The target is the cyanophage baseplate Pam3 plug gp18 domain-containing protein from Alphaproteobacteria, possibly just one domain of it.

Target sequence: MATIIPFNQSPTANFQFEATFDGKSYIVIVTWNLFGQRFYVNIYDTTGVLILSMPMIGSPDTKDISLTAGYFTTKLVYRVKSNNFEVI

Starting nanobody, numbered sequentially along the chain: QVQLQESGGGLVQPGGSLRLSCAASGFTISDYTMGWFRQAPGKEREFVAASSGSGRVKNYADSVKGRFTISTDNAKNTVYLQMNSLNSGDTAVYYCAASSDKDKVINLESEVNYWGQGTQVTVSS

Predicted complex (target, then binder):
């Protein structure tokens, strides 16, 4: 079962949400990387420690490319077509 | 009959804290995405916070991040908003909101199916 978070860009702040990965809460922050000209997904614990940082690689509707792979069993997926994140 | 009943509003000094409650009846809050919006005098109603039905995802407006926390108590069918470090910009009527799409977190007023009547929060020195 997926929880859907619509991705919204703001001129004044990075897009951010709180999500539970593997039973614990984390803060997800989406930043723009000027050199790579792409978004990065950054996951921090609740104390502000960076856990992972990944390019925001998109998934088609039929395939889950998890941004949390190797760190969490809970998946974080960005759906290109709908412009949504999913926590699976 | 679906009802959302807010409570816990009041007058508070800057830097203070309040906890708002929203008791729901006529539906089970875990089947909905629950949230809070607020409206200051002369302004449009704005998004404050939302939680998915499972509580797995929470979203907050930029102006309240790090200061406000949304939570739910499914046994009491109640949603809370813990508001810390309040400032004068937080003065508003706060509305509990519910969306029937439990798996998509509310961030737009147009997604809301049910509203509470509102509770006034006033931050004054």
């Amino acid at each position: 079962m997926a929880t859907i978070i619509p991705f919204n860009q703001s001129p004044t702040a990075n897009f951010q949400f709180e999500a539970t990965f593997d039973g614990k809460s984390y803060i997800v922050i989406v930043t723009w990387n000027l050199f790579g000209q792409r978004f990065y997904v950054n996951i921090y614990d609740t104390t502000g420690v960076l856990i992972l940082s990944m390019p925001m690689i998109g998934s088609p509707d039929t395939k889950d490319i998890s941004l949390t792979a190797g760190y969490f069993t809970t998946k974080l997926v960005y759906r290109v077509k709908s412009n949504n994140f999913e926590v699976i | 009959q679906v009802q959302l009943q807010e409570s816990g509003g009041g007058l508070v000094q800057p830097g203070g804290s309040l906890r708002l409650s929203c008791a729901a009846s006529g539906f089970t809050i875990s089947d909905y995405t629950m949230g809070w919006f607020r409206q200051a005098p002369g302004k449009e109603r704005e998004f404050v916070a939302a939680s998915s039905g499972s509580g797995r995802v929470k979203n907050y407006a930029d102006s309240v991040k790090g200061r406000f926390t949304i939570s739910t108590d499914n046994a009491k069918n109640t949603v809370y908003l813990q508001m810390n470090s309040l400032n004068s910009g937080d003065t508003a009527v706060y509305y509990c909101a519910a969306s029937s799409d439990k798996d998509k977190v509310i961030n737009l007023e147009s997604e809301v199916n049910y509203w509470g009547q509102g509770t006034q929060v006033t931050v004054s020195s």

Every structure and binding outcome here comes from computer models of the complex, and none has been measured.

## Trial 1

What happens when the binder takes Thr28Ser in CDR1 and Ser99Leu, Asp103Gly and Asn107Leu in CDR3?

Result: It is a far poorer predicted binder than the starting design, which remains the parent sequence. Of these residues, only Asp103 is closely engaged, resting against target Met1 and forming a backbone-to-backbone hydrogen bond with target Ile4. The variant cannot be placed reliably; flexible glycine may loosen that pairing, though the other mutations could contribute.

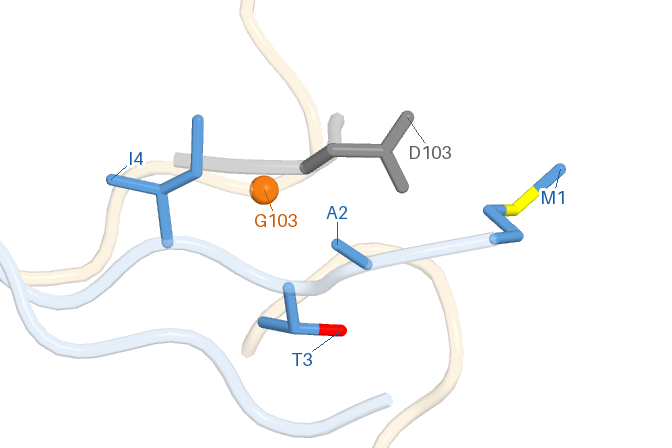
Asp103Gly overlaid on the parent's pose near target Met1 to Ile4, with the old side chain gray, the new residue orange and target residues blue. Only one of the repeated predictions is pictured each time, with dashes for its possible hydrogen bonds; the text counts only contacts that most of the models share.

## Trial 2

How do Asp103Pro and Val105Gly fare in CDR3?

Result: The pair underperforms badly in silico. Both original residues hydrogen-bond through their backbones to Ile4, in a target strand. Proline restricts the backbone and glycine frees it, so either might disturb this pairing, but the variant's placement is too uncertain to tell.

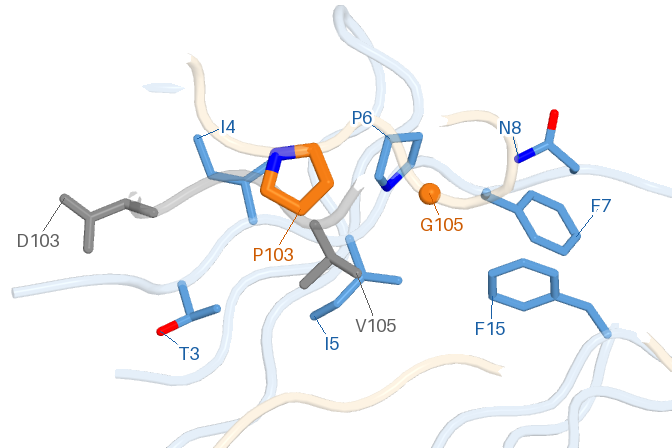
Asp103Pro and Val105Gly overlaid on the parent's pose, with target Thr3 to Asn8 and Phe15.

## Trial 3

What do Gly55Asp, Arg56Ala and Val57Leu in CDR2 do alongside Lys102Pro in CDR3?

Result: They give a much poorer predicted binder, with no dependable binding mode. In the parent, Arg56 hydrogen-bonds to the backbones of target Met1, Thr20 and Val87, while Val57 nestles against target Thr3, Ile5 and Val87. Alanine lacks arginine's reach, and leucine may fit valine's space poorly. Gly55 and Lys102 make only glancing contact, but replacing them could reshape the loops.

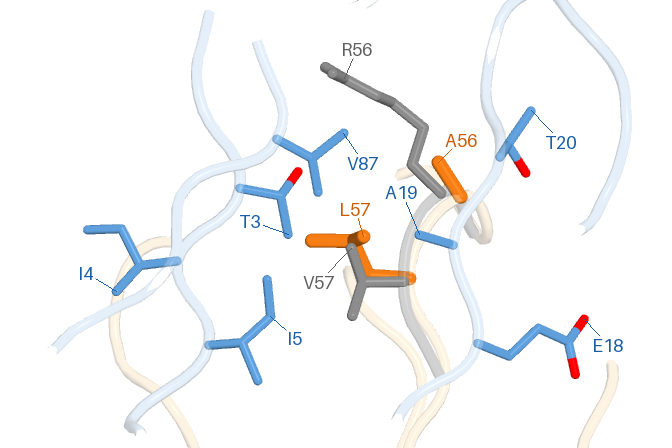
Arg56Ala and Val57Leu overlaid on the parent's pose near target Thr3, Ile5, Thr20 and Val87.

## Trial 4

What is the effect of Val105Pro alone?

Result: This mutation underperforms by a wide margin in silico. Val105 pairs its backbone with that of target Ile4, whereas the variant finds no convincing position. Proline has no amide hydrogen to donate and suits strands poorly, which probably disrupts the pairing.

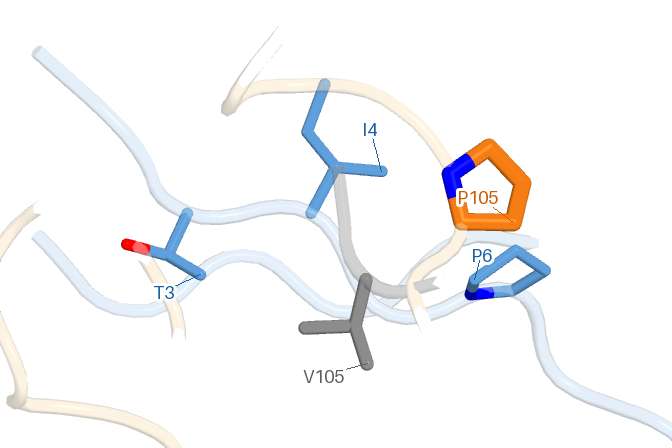
Val105Pro beside target Thr3, Ile4 and Pro6.

## Trial 5

How does the binder respond to Lys104Arg and Asn107Ser in CDR3?

Result: It outperforms the parent in silico, and both mutations are carried forward. Lys104 lies against target Ile4, while Arg104 keeps the positive charge and lightly brushes Ile4, Pro6 and Asn84. Ser107 retains a faint contact with target Asn8 but no longer reaches Pro6, and binder Asp103 stops packing against target Met1. These lighter contacts do not explain the gain.

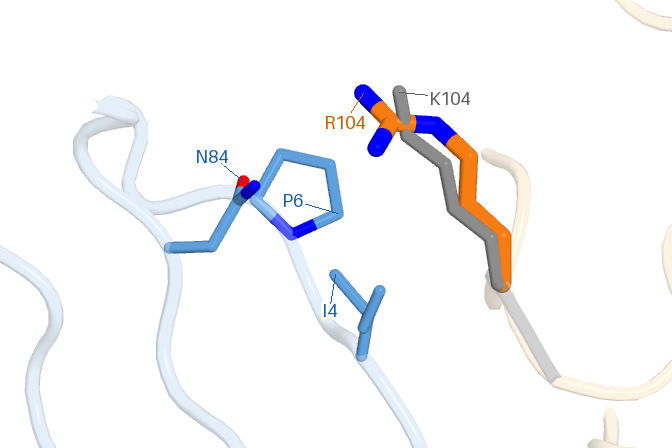
Lys104Arg beside target Ile4, Pro6 and Asn84.

## Trial 6

What follows from Arg56Ile and Val57His in CDR2 with Asp103Trp and Arg104Thr in CDR3?

Result: A far poorer predicted binder emerges, and its contacts are unresolved. Isoleucine cannot make side-chain hydrogen bonds as arginine can, and histidine brings a polar ring to valine's place against target Ile5 and Val87. Bulky tryptophan could also upset the pairing with target Ile4, so no single cause stands out.

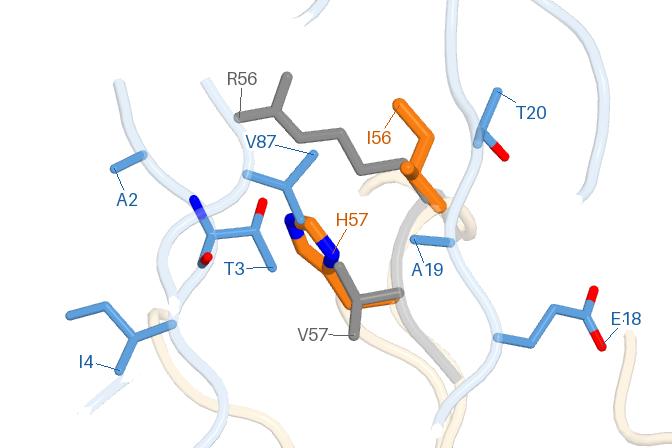
Val57His and Arg56Ile overlaid on the parent's pose near target Thr3, Thr20 and Val87.

## Trial 7

What if CDR3 takes Asp101Tyr and Asp103Tyr?

Result: In silico, the variant greatly underperforms the parent sequence. Asp101 has no lasting target contact, while Asp103 pairs with the backbone of target Ile4. Trading small acidic groups for aromatic rings may alter the loop's shape, although there is no trustworthy complex to confirm it.

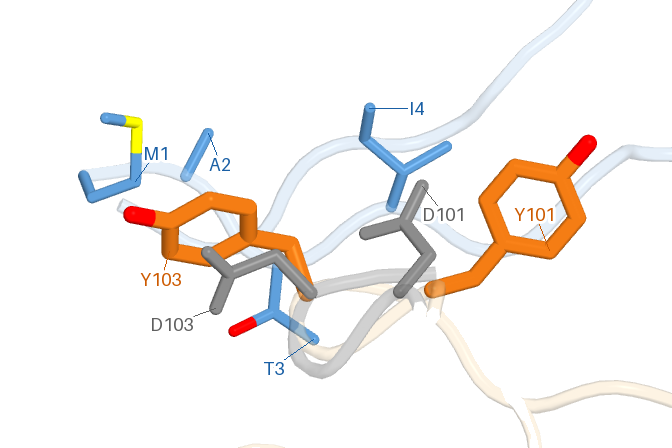
Asp103Tyr and Asp101Tyr overlaid on the parent's pose, with target Met1 to Ile4.

## Trial 8

How do Ser52Gln and Arg56Leu in CDR2 compare with the parent?

Result: Together they make a much poorer predicted binder, whose orientation is uncertain. Ser52 grazes target Thr3, and in this parent Arg56 hydrogen-bonds to Thr3 as well as to the target backbone. Leucine gives up the polar tip, and the longer glutamine may crowd the same area.

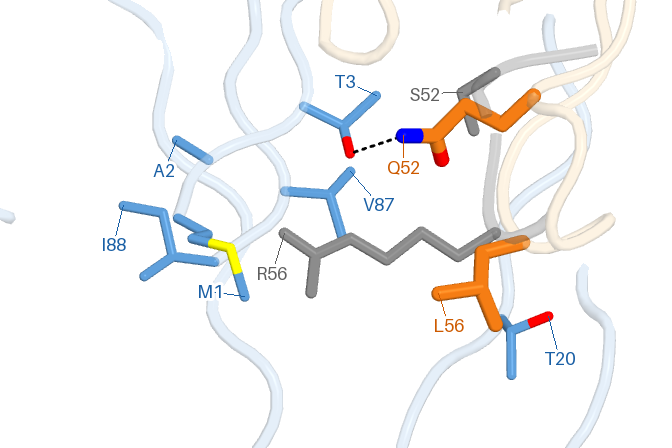
Arg56Leu and Ser52Gln near target Met1, Thr3, Thr20 and Val87.

## Trial 9

What does Arg56Tyr do by itself?

Result: It underperforms in silico and is dropped. Tyr56 keeps the backbone pairing with target Thr20 and adds packing and further hydrogen bonding there. However, arginine's bonds to target Met1, Thr3 and Val87 disappear, as does its packing against Thr3 and Val87. For tyrosine in this sequence, the closer hold on Thr20 seems not to repay the loss.

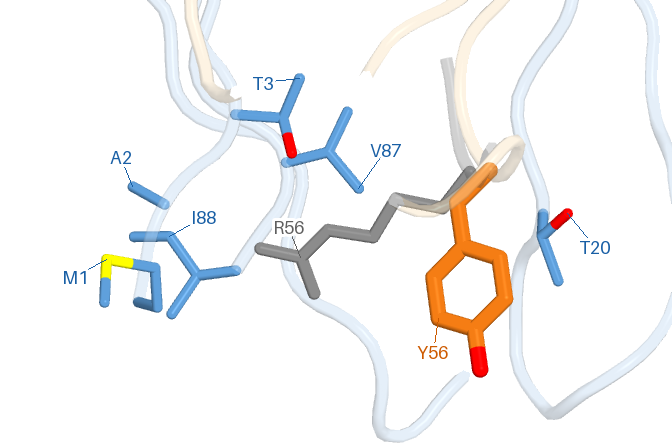
Arg56Tyr near target Met1, Thr3, Thr20 and Val87.

## Trial 10

What comes of Ser52Val, Gly55Val and Arg56Lys in CDR2 plus Val105Ile in CDR3?

Result: The combination is a far poorer predicted binder and has no well-defined position on the target. Lysine preserves arginine's charge but not its hydrogen-bonding geometry. The other mutations add bulk near target Thr3, Thr20 and Ile4, respectively, and valine may resist a turn that glycine allows. Any of these could matter.

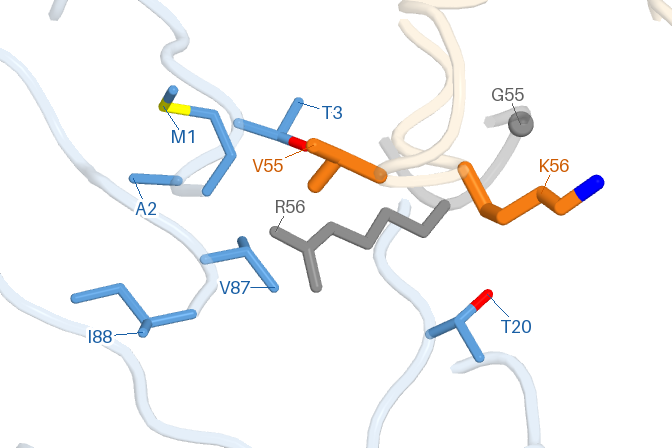
Arg56Lys and Gly55Val overlaid on the parent's pose near target Met1, Thr3, Thr20 and Val87.

## Trial 11

How does Ser54Leu in CDR2 fare with Lys102Leu, Asp103Pro and Ile106Val in CDR3?

Result: The set underperforms heavily in silico, leaving no credible interface. Ser54 only skims target Thr3, and neither Lys102 nor Ile106 holds a steady contact in this parent. Proline at 103, where the backbone pairs with target Ile4, is therefore a plausible but unproven cause.

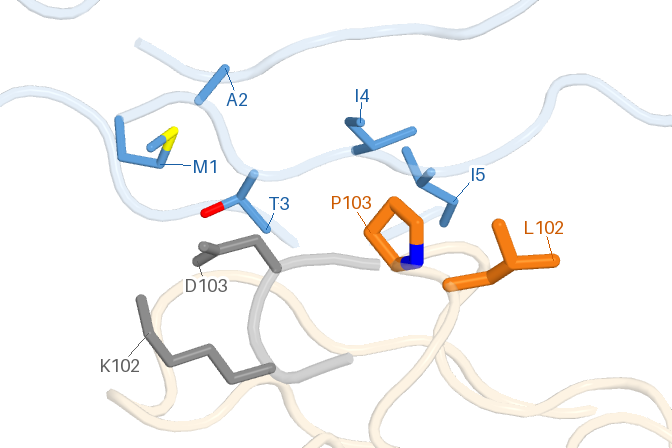
Asp103Pro and Lys102Leu overlaid on the parent's pose, with target Met1 to Ile5.

## Trial 12

What happens with Gly53Ala, Arg56His and Asn59Met in CDR2 and Glu111Met in CDR3?

Result: This is a better predicted binder, and it becomes the parent sequence. His56 trades arginine's bonds to target Met1, Thr3 and Val87 for closer contact with Thr20, and Ala53, like glycine, stays clear of the target. Position 59 shifts from target Ile5 to Phe15, whose ring suits methionine's flexible, nonpolar chain. Met111 begins to graze target Pro6, and binder Arg104 now packs there.

The added nonpolar contact may help. Histidine cannot be credited alone, particularly as tyrosine makes the same contacts and underperforms.

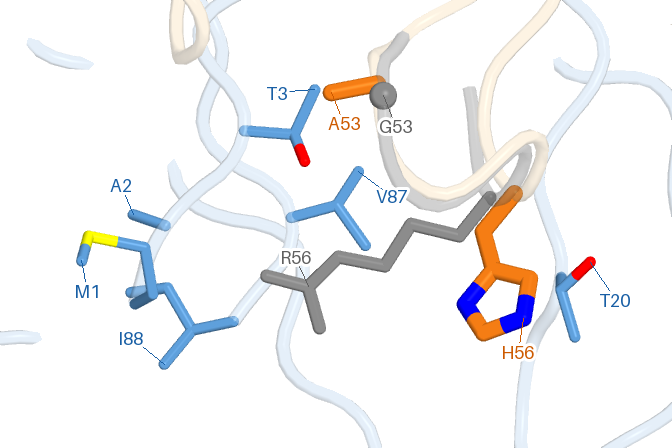
Arg56His and Gly53Ala, with target Met1, Thr3, Thr20 and Val87.

## Trial 13

What is the effect of Ser99Asn in CDR3?

Result: The variant is a poorer predicted binder, so serine stays. Neither residue touches the target steadily, but binder Arg104 loses its packing against target Pro6 while binder Met111 settles against it. Position 99 may thus act indirectly, through the arrangement of the loop.

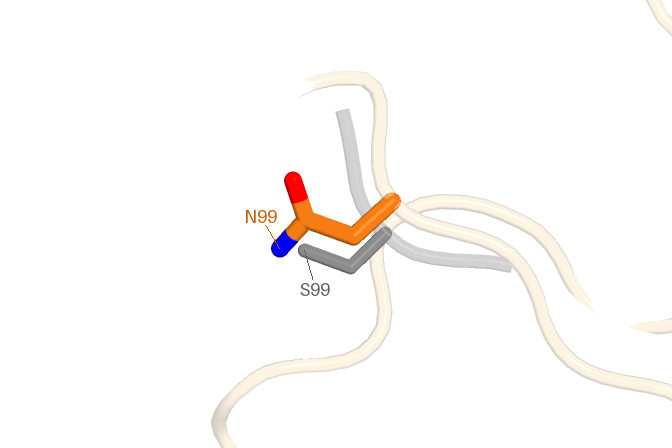
Ser99Asn, with no target residue close enough to be drawn.

## Trial 14

How does Val105Phe fare alone?

Result: It underperforms severely in silico, and no reliable complex forms. Valine's contact with target Ile4 runs through the backbone, yet its side chain evidently matters. Small, beta-branched valine favors an extended strand, and a large ring may not fit while the backbones stay paired.

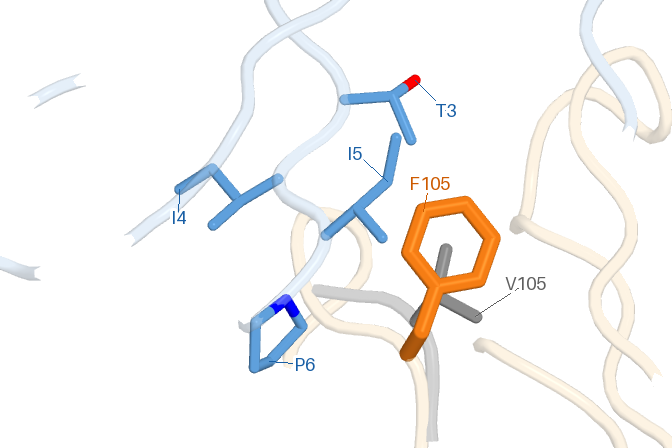
Val105Phe overlaid on the parent's pose beside target Thr3 to Pro6.

## Trial 15

What if His56Arg restores the original CDR2 residue while CDR3 takes Asp103Tyr?

Result: The outcome is a much poorer predicted binder that cannot be positioned with confidence. His56 pairs with target Thr20, and Asp103 with target Ile4. Since arginine is tolerated in earlier parents and Asp103Tyr also features in trial 7, tyrosine is the likelier cause, though it is not tested alone.

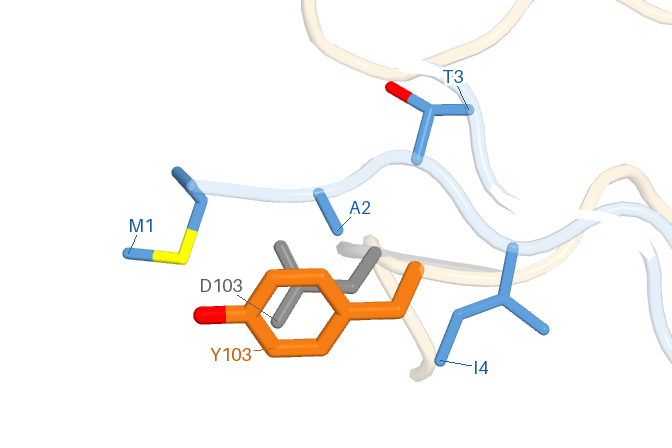
Asp103Tyr overlaid on the parent's pose beside target Met1 to Ile4.

## Trial 16

What do Lys58Tyr and Met59Glu in CDR2 do with Arg104Ile and Val105Phe in CDR3?

Result: They underperform sharply in silico, with no settled binding mode. Val105Phe is already damaging alone, so the others are hard to judge. Glutamate puts a charge where methionine meets target Phe15, and the remaining mutations alter residues that pair with target Glu18 (Lys58) or lie against target Ile4 and Pro6 (Arg104).

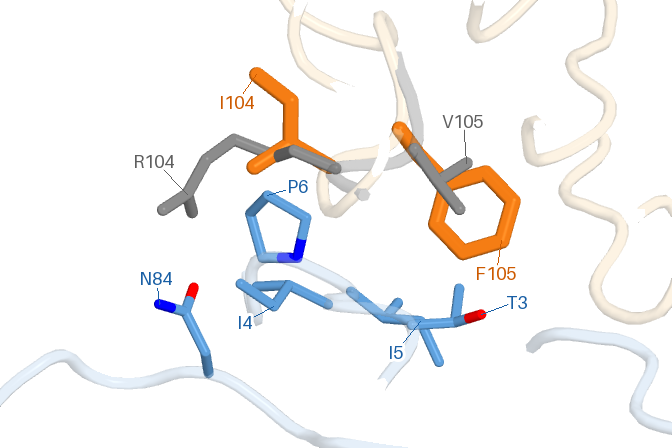
Val105Phe and Arg104Ile overlaid on the parent's pose near target Ile4, Pro6 and Asn84.

## Trial 17

How does the binder respond to Ser52Asn in CDR2 with Asp103Asn, Arg104Asp and Val105Ala in CDR3?

Result: It becomes a far poorer predicted binder, with an undetermined interface. Ser52 only brushes target Thr3, but the other mutations rewrite the whole segment along target Ile4. Aspartate reverses arginine's charge and lacks its long packing surface, while alanine favors strands less than valine. Their effects cannot be separated.

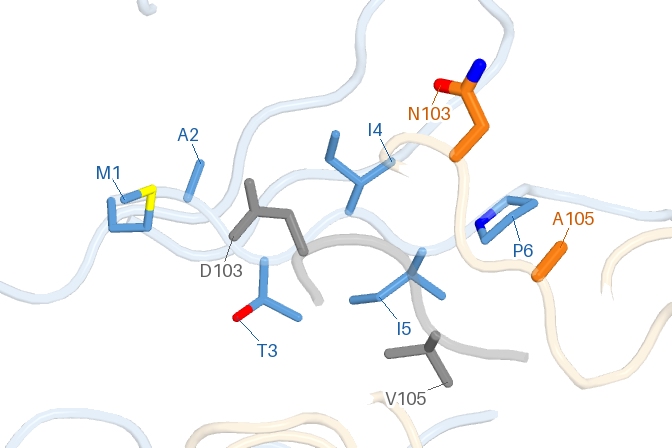
Asp103Asn and Val105Ala overlaid on the parent's pose beside target Met1 to Pro6.

## Trial 18

What does Leu108Glu do in CDR3?

Result: It outperforms the parent sequence in silico and is kept. Neither leucine nor glutamate makes a persistent target contact, so the interface offers no direct explanation. A charged side chain might simply suit this part of the loop better.

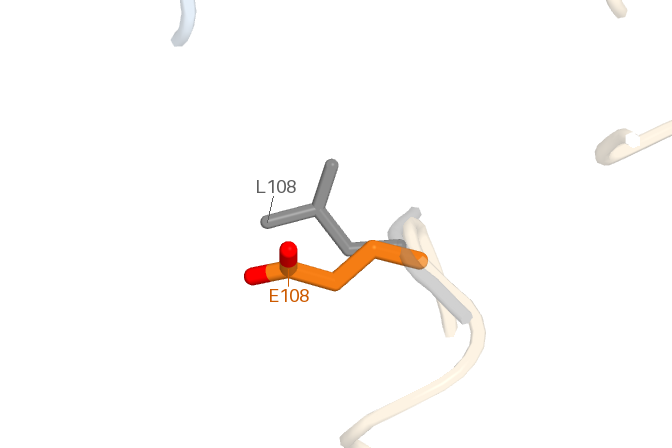
Leu108Glu, with no target residue near enough to be shown.

## Trial 19

How do Lys58Val in CDR2 and Asp103Ile in CDR3 fare together?

Result: The pair gives a much poorer predicted binder and is not retained. Lys58 pairs with the backbone of target Glu18, while Asp103 pairs with target Ile4 and again rests against Met1. Both replacements could in principle keep those backbone bonds, yet the variant has no clear placement, suggesting that at least one original side chain matters.

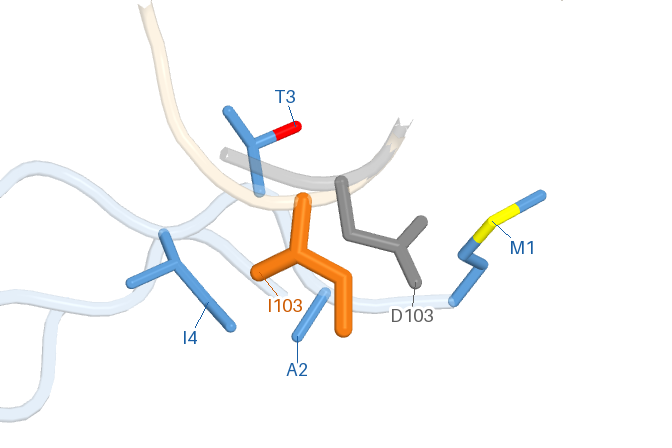
Asp103Ile overlaid on the parent's pose beside target Met1 to Ile4.

## The resulting design

The best design comes from trial 18 and carries Gly53Ala, Arg56His, Asn59Met, Lys104Arg, Asn107Ser, Leu108Glu and Glu111Met. It is a far better predicted binder than the start, with a confidently modeled interface.

Final sequence: QVQLQESGGGLVQPGGSLRLSCAASGFTISDYTMGWFRQAPGKEREFVAASSASGHVKMYADSVKGRFTISTDNAKNTVYLQMNSLNSGDTAVYYCAASSDKDRVISEESMVNYWGQGTQVTVSS

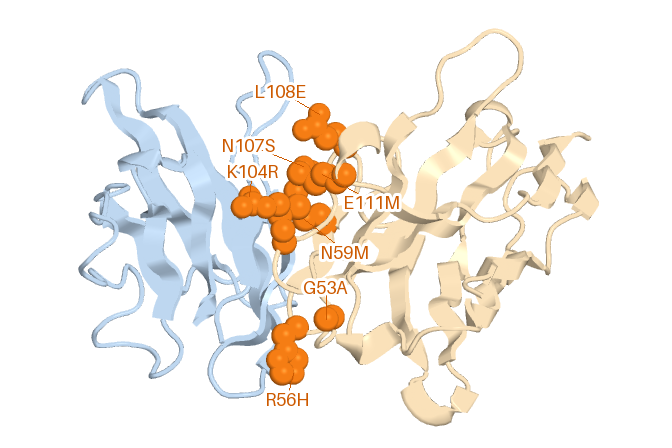
The whole final complex, with the target pale blue, the binder pale orange and side chains that differ from the start as orange spheres.

## What does this target want from a binder?

The predictions favor backbone pairing with the target's strands: binder His56 and Lys58 with target Thr20 and Glu18, and binder Asp103 and Val105 with target Ile4. Compact valine is preferred at 105. Aspartate looks safest at 103, although it is only ever replaced alongside other mutations. At 56, the favored designs carry arginine or histidine, both able to hydrogen-bond.

Around this pairing, the models favor nonpolar packing: binder Val57 against target Thr3, Ile5 and Val87, Met59 against Phe15, and Met111 against Pro6. Long basic side chains complete the interface, with binder Arg104 on target Ile4 and Pro6, Lys102 on Met1, and framework Lys65 hydrogen-bonded to Gln16. Away from direct contact, serine is preferred to asparagine at 99, and glutamate to leucine at 108.

The clearest things to avoid, according to the predictions, are proline or phenylalanine at 105 and, less severely, tyrosine in place of Arg56. Combined mutations also argue, less conclusively, against aliphatic residues at 56 and against glycine, proline or bulky side chains at 103.